The target is RsfS from Chloroflexota, a ribosomal silencing factor that keeps the two ribosomal subunits from joining.

Target sequence: MNQSLRDAAQDARLAVDLASEAIASDILLLDISTSSDFADYFVIMSASSVRQINSLSESIDKGLRDSGLTRHHKEGIASSGWVLLDFGDLIIHIFGIEQREHYNLESAWSQATEVIRLQ

The binder is a helical miniprotein of 72 residues, starting as: STKEQYREVKAGYIKYASLDPKHLSPDERAEYFKYLMEIINIIRQDPELSEEEKEEKLKFVKAQLEKLEAAQ

Structure prediction before any mutation:
């Protein structure tokens, strides 16, 4: 284990695992480092309800915090259908089902490299 | 605080930069413009950025302004 090299990719993969364990759907990990100066990775997921958006937010926040990664900022509210968790180089996007389809972040960040996709 | 303002501005920018600018309402356009202006100020005042780094980041933000204006 190499603690001195804190690897944003490992943090992103942990977020994917946490989302999967919490039964999020359509989980997508994008490497956006060539398209943005503000972050390296997006982890994008779908939730079936406002309650699940909140639950995913809490589970991911806790799991990353337990691994040593503290959240910088949380944006949005679950009732809007889009919550953003900013961990610095890693950004978590939690959407309601309809909002995921409507906003289509993959298209907006089309230069990004798809690293992981889970249904 | 300034750190808290930067974090909020960054999150707001990421959300709007992820949207199709043709679908932003007038209010959303005004809010995005405000975030872009705040980011410009933050970049210009950041003592840890070299002038080359500032120029590179400002170029990126200006490209976002052009996209927003073109979508009107």
């Amino acid at each position: 284990m190499n603690q001195s090299l804190r690897d944003a990719a490992q943090d992103a993969r942990l977020a994917v695992d946490l989302a999967s364990e919490a039964i999020a759907s359509d989980i997508l990990l994008l490497d956006i480092s060539t398209s943005s100066d503000f972050a390296d990775y997006f982890v994008i997921m779908s939730a079936s309800s406002v309650r699940q958006i909140n639950s995913l937010s809490e589970s991911i926040d806790k799991g990353l915090r337990d691994s040593g990664l503290t959240r910088h900022h949380k944006e949005g509210i679950a009732s809007s259908g889009w919550v953003l968790l900013d961990f610095g180089d890693l950004i978590i996007h939690i959407f309601g089902i309809e909002q995921r389809e409507h906003y289509n972040l993959e298209s907006a960040w089309s230069q990004a490299t798809e690293v992981i996709r889970l249904q | 605080s300034t750190k808290e303002q930067y974090r909020e501005v960054k999150a707001g920018y990421i959300k709007y930069a992820s949207l199709d600018p043709k679908h932003l309402s007038p209010d959303e356009r005004a809010e995005y413009f405000k975030y872009l202006m705040e980011i410009i100020n933050i970049i210009r005042q950041d003592p840890e950025l070299s002038e080359e780094e500032k120029e590179e980041k400002l170029k990126f933000v200006k490209a976002q302004l052009e996209k927003l204006e073109a979508a009107q």

The site on RsfS spans strands bearing both nonpolar and charged side chains, bordered by loops that carry Asp37, Phe38 and Trp109. The starting design has no reliably predicted position on it. All structures and binding verdicts here are computed, and none has been tested by experiment. Each trial alters the template, meaning the best design so far.

How does histidine 23 to asparagine, in a binder loop with no established contacts, rate as a change to binding?

Result: Neutral, most likely. The model still cannot place the binder, and the template stays.

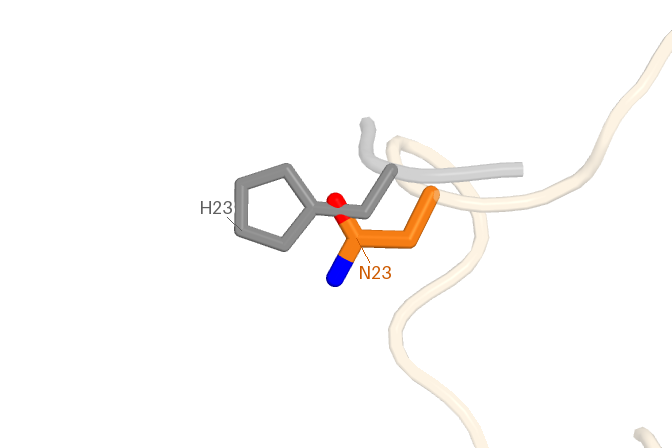
Histidine 23 to asparagine, with the old side chain gray and the new orange; target residues, blue in close-ups, are too distant to appear here. Only one of the repeated predictions is pictured each time, with dashes for its possible hydrogen bonds; the discussion ignores those that don't recur across predictions.

Is aspartate 20 to proline, in the same loop, deleterious to binding?

Result: Yes, it is predicted to be. Neither version docks convincingly, so contacts cannot explain why.

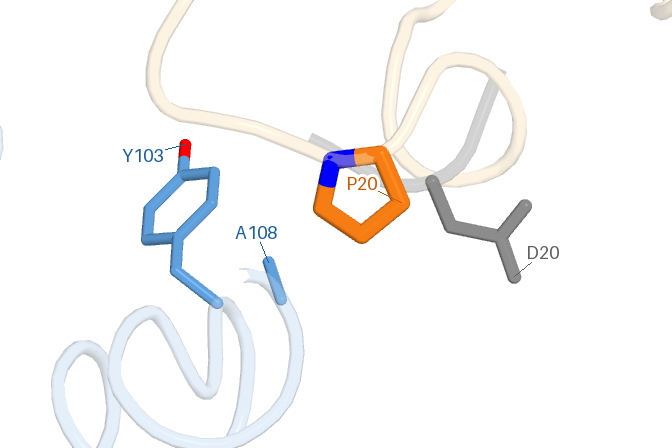
Aspartate 20 to proline, with target Tyr103 and Ala108.

Do lysine 10 to leucine and alanine 11 to isoleucine in the first helix, plus leucine 19 to arginine in the loop, make a better or a worse binder?

Result: A worse one, by prediction. There is still no dependable interface to interpret.

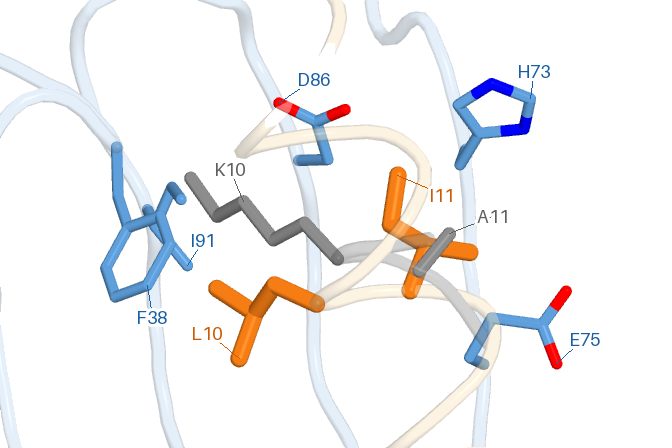
Lysine 10 to leucine and alanine 11 to isoleucine near target Phe38, His73 and Asp86, with the old binder laid onto the new pose.

How should we rate lysine 15 to isoleucine and serine 18 to tryptophan in the first helix, with phenylalanine 60 to asparagine in the third?

Result: Probably neutral. The binder's placement remains uncertain, and the substitutions are dropped.

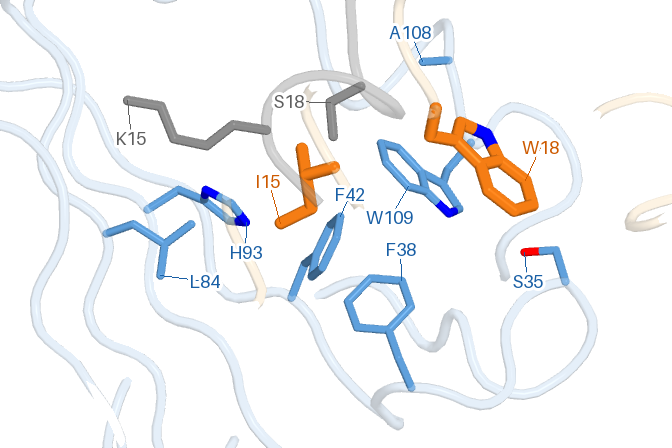
Lysine 15 to isoleucine and serine 18 to tryptophan, with target Phe42, Leu84 and Trp109.

Does isoleucine 14 to glutamate, in the first helix, harm binding?

Result: Yes, harm is predicted. Trading a nonpolar side chain for a charge may be costly, but there are no trustworthy contacts to confirm that.

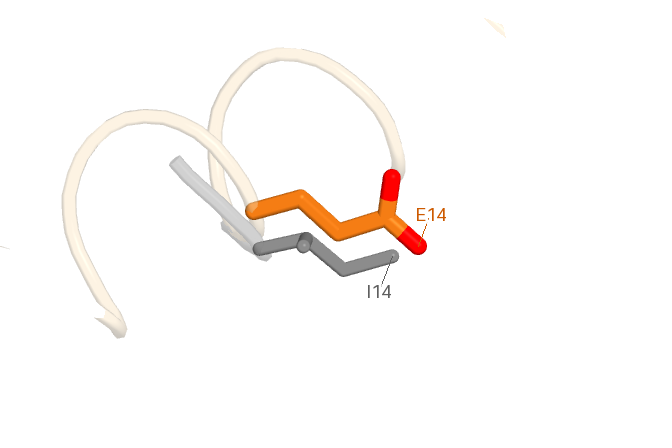
Isoleucine 14 to glutamate, with the old binder laid onto the new pose and no target residue near enough to draw.

Is the still unplaced binder better or worse with alanine 11 to serine, tyrosine 13 to valine and serine 18 to phenylalanine, all in the first helix?

Result: Better, the model says, and this becomes the template. A credible interface appears. Binder Ser11 touches target His73 and hydrogen-bonds to Asp86, while binder Phe18 rests against target Ser36, Phe42 and Trp109. The new valine makes no consistent contact. Because the three arrive together, none can take the credit alone.

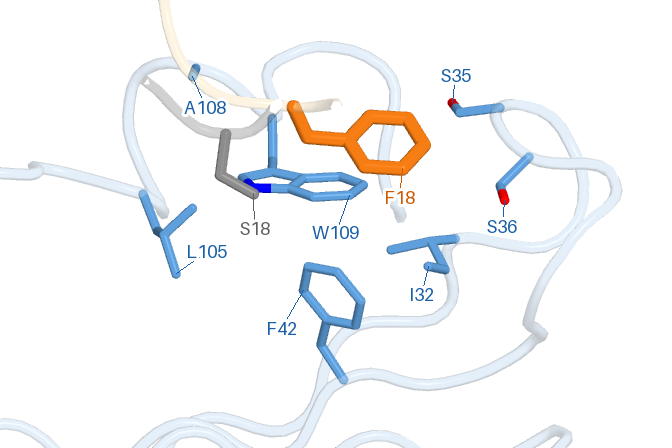
Serine 18 to phenylalanine, with target Ser36, Phe42 and Trp109.

Binder Arg7, in the first helix, lies against target His72. How does arginine 7 to tyrosine rate?

Result: Beneficial, most likely, and it is kept. Tyrosine meets the same histidine, while binder Ser11 loses its packing against target Asp86. An aromatic ring may suit the histidine better than a flexible, charged chain, though the contacts alone do not explain the gain.

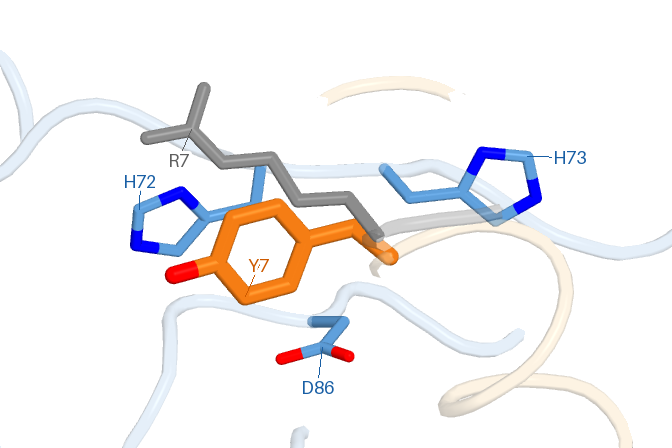
Arginine 7 to tyrosine, with target His72, His73 and Asp86.

Binder Phe18 now touches target Ile32, Ser35, Ser36, Phe42 and Trp109. Is phenylalanine 18 to serine, a return to the starting residue, deleterious?

Result: No, it is predicted to be advantageous, and it enters the template. Serine contacts target Leu105 and hydrogen-bonds to Trp109, which binder Ala17 and Phe60 now reach too. Binder Ser11 trades target His73 and Asp86 for Glu75, and binder Ile14 leaves target Phe38. The small side chain probably lets its neighbors settle around the tryptophan.

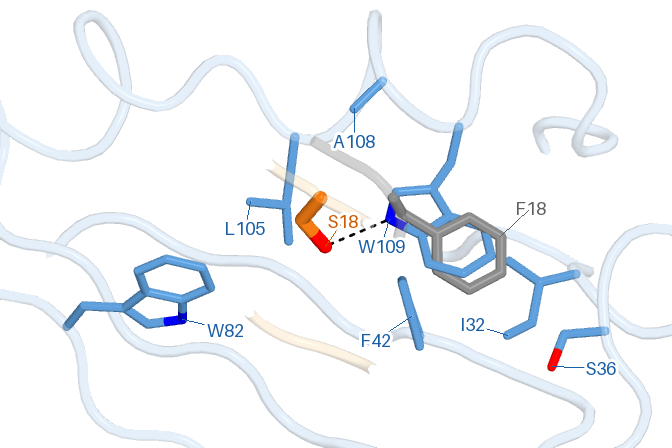
Phenylalanine 18 to serine, with target Phe42, Leu105 and Trp109.

From the third helix, binder Phe60 nestles against target Ser36, Phe38 and Trp109. Does phenylalanine 60 to glutamine make a better or a worse binder?

Result: A worse one, as computed. Glutamine hydrogen-bonds to target Asp37 instead. Target Phe38 gains binder Val13 and Ile14 but loses Ile43, and binder Ala17 parts from target Trp109. A polar contact seems a poor substitute for a ring that joins two aromatic target residues, so Phe60 stays.

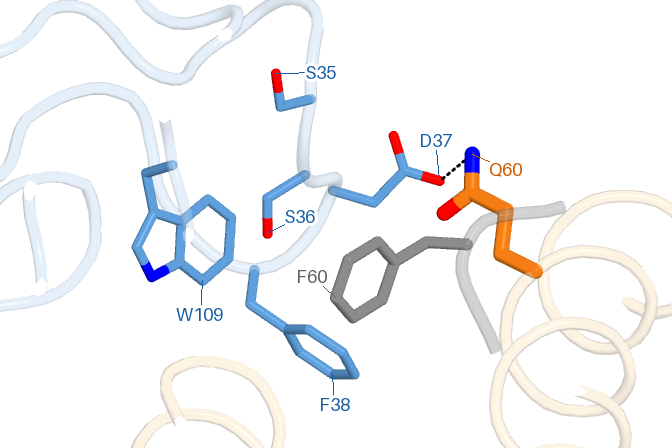
Phenylalanine 60 to glutamine, with target Asp37, Phe38 and Trp109.

Binder Lys10 forms a salt bridge with target Asp86 and hydrogen-bonds to the backbone of Phe38 and Gly88. On the same helix, Glu8 grazes target His73 and Ser18 bonds to target Trp109. How do glutamate 8 to phenylalanine, lysine 10 to arginine and serine 18 to proline rate together?

Result: Very harmful, most likely. The binder shifts on the target. Its Phe8 meets target His73, and its Arg10 keeps lysine's polar links but loses the close packing. Proline still touches target Leu105 and Trp109, but lacks the hydrogen bond and may distort the helix. The blame cannot be divided among them.

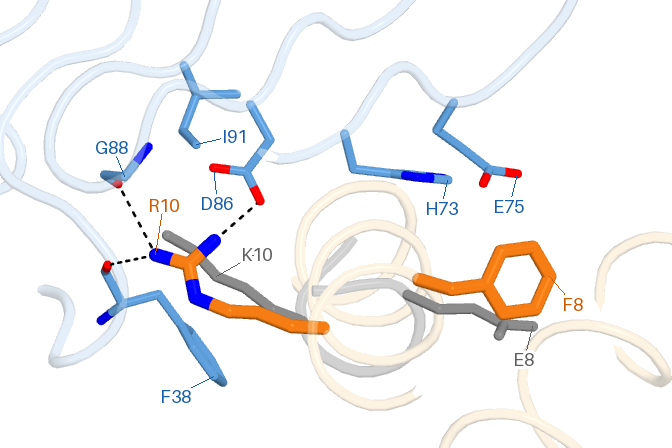
Lysine 10 to arginine and glutamate 8 to phenylalanine, with target Phe38, His73, Asp86 and Gly88.

The template retains Lys10 and Ser18 with their bonds, and its Val61, in the third helix, touches target Phe38. Is it deleterious to combine lysine 10 to tyrosine, serine 18 to threonine and valine 61 to tyrosine?

Result: Yes, severely so in the prediction. The binder no longer docks reliably. Losing the lysine's charge is a plausible cause, but so is crowding at either other position.

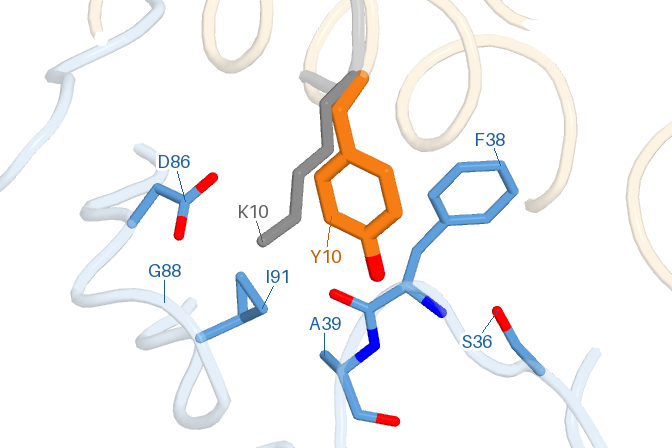
Lysine 10 to tyrosine near target Phe38, Asp86 and Gly88, with the variant laid onto the earlier pose.

Binder Gly12, in the first helix, has no lasting contact with the target. Does glycine 12 to leucine give a better or a worse binder?

Result: A better one, by prediction, and it is carried forward. Leucine leans on target Glu75, binder Ser11 reaches target Leu84, and binder Lys15 hydrogen-bonds to the backbone of target Trp82. Leucine favors helices more than glycine does, so it may steady this segment while adding contact surface.

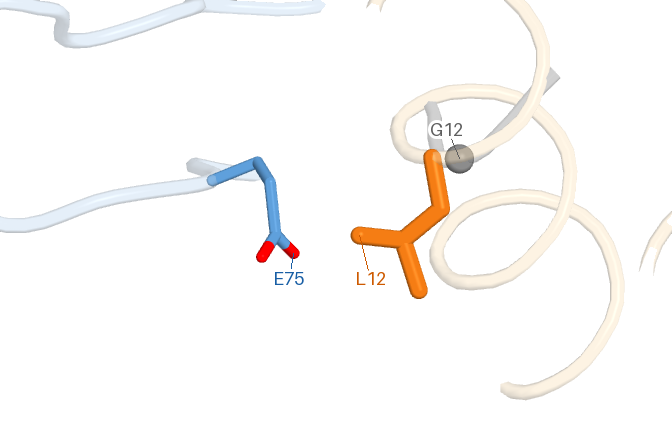
Glycine 12 to leucine, with target Glu75.

Binder Lys10 still ties target Asp86 to the backbone of Phe38 and Gly88. How does lysine 10 to serine rate on its own?

Result: Very harmful, most likely. The model loses any firm placement of the binder. Serine is uncharged and presumably too short to reach those partners, which suggests that the lysine anchors the interface.

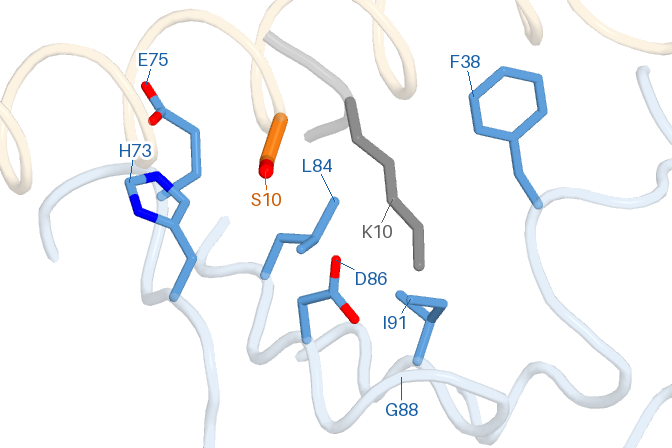
Lysine 10 to serine near target Phe38, Asp86 and Gly88, with the variant laid onto the earlier pose.

Binder Ser18 touches target Leu105 and hydrogen-bonds to Trp109. Is serine 18 to leucine deleterious?

Result: Yes, according to the model. Leucine contacts target Trp82 and Trp109, but the hydrogen bond goes, as does binder Ala17's contact with Trp109. As with phenylalanine, nonpolar bulk here seems to prevent a closer fit.

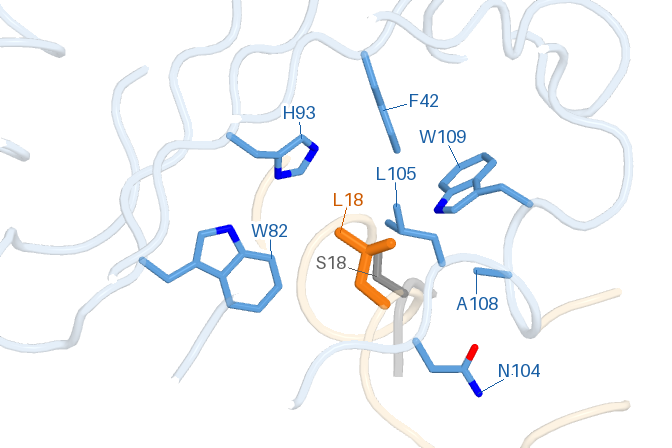
Serine 18 to leucine, with target Trp82, Leu105 and Trp109.

In this template, binder Tyr7 lies against both His72 and His73 of the target. Is the binder better or worse with tyrosine 7 to glutamate?

Result: Far worse, as predicted. Glutamate keeps only His72. Farther away, binder Ile43 loses target Phe38, and binder Lys57 loses its hydrogen bond to the backbone of target Asp37. Glutamate offers less surface than a ring, and its charge may sit poorly near target Asp86.

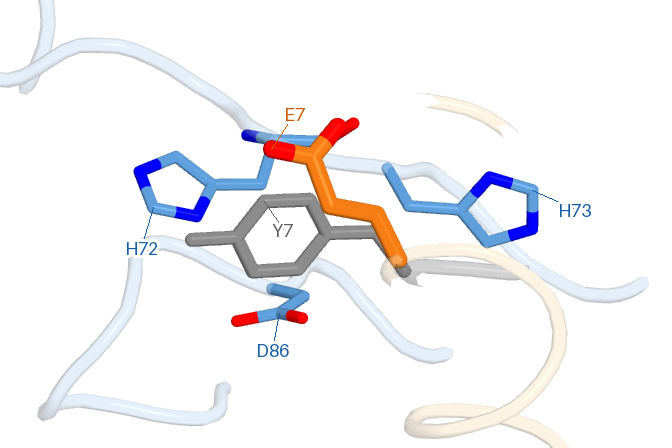
Tyrosine 7 to glutamate, with target His72, His73 and Asp86.

In the binder's first helix, Lys3 brushes target His72 and Lys10 pairs with target Asp86; in its third, Glu56 touches target Asp37. Do lysine 3 to tyrosine, lysine 10 to tyrosine and glutamate 56 to histidine harm binding?

Result: Yes, the predicted harm is large. Binder Tyr3 finds no steady partner, and His56 hardly reaches target Asp37. Binder Tyr10 touches target Phe38 but makes neither the salt bridge nor the backbone hydrogen bonds, while binder Ser11 swings back to target His73 and Asp86. Given the serine trial at position 10, that lost lysine is a likely contributor, though it is not isolated here.

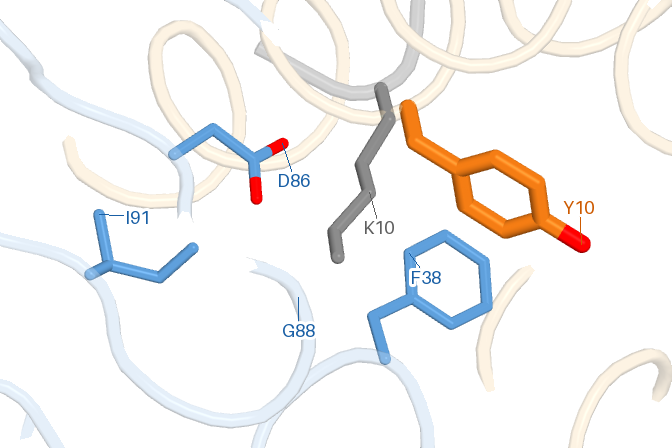
Lysine 10 to tyrosine, with target Phe38, Asp86, Gly88 and Ile91.

The best design overall carries arginine 7 to tyrosine, alanine 11 to serine, glycine 12 to leucine and tyrosine 13 to valine. It has a confidently modelled interface and is predicted to bind far better than the start.

Final sequence: STKEQYYEVKSLVIKYASLDPKHLSPDERAEYFKYLMEIINIIRQDPELSEEEKEEKLKFVKAQLEKLEAAQ

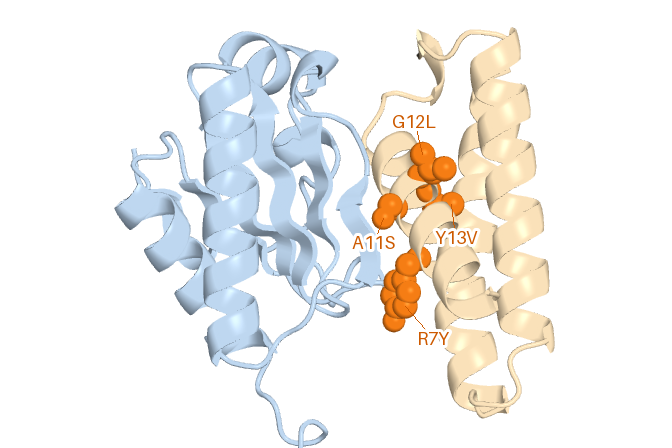
The final complex, with the target pale blue, the binder pale orange and the side chains that differ from the start as orange spheres.

The predictions favor a binder whose first helix lies across the target's strands, with a lysine at position 10 reaching target Asp86 and the backbone of Phe38 and Gly88. Along that helix they prefer an aromatic ring at 7 for target His72 and His73, leucine over glycine at 12, and a small hydrogen-bonding residue at 18 for target Trp109. Binder Ser11 and Val13 are supported only as a pair. Binder Ile14 supplies a nonpolar surface for target Phe42, Leu84 and Ile91, and Lys15 bonds to the backbone of target Trp82.

On the other helices, the predictions favor an aromatic residue at 60 spanning target Phe38 and Trp109, with binder Ile39, Ile43 and Val61 also gathered around Phe38. They argue against giving up the lysine at 10, putting an acid at 7 or 14, adding nonpolar bulk at 18, or exchanging the ring at 60 for a polar side chain.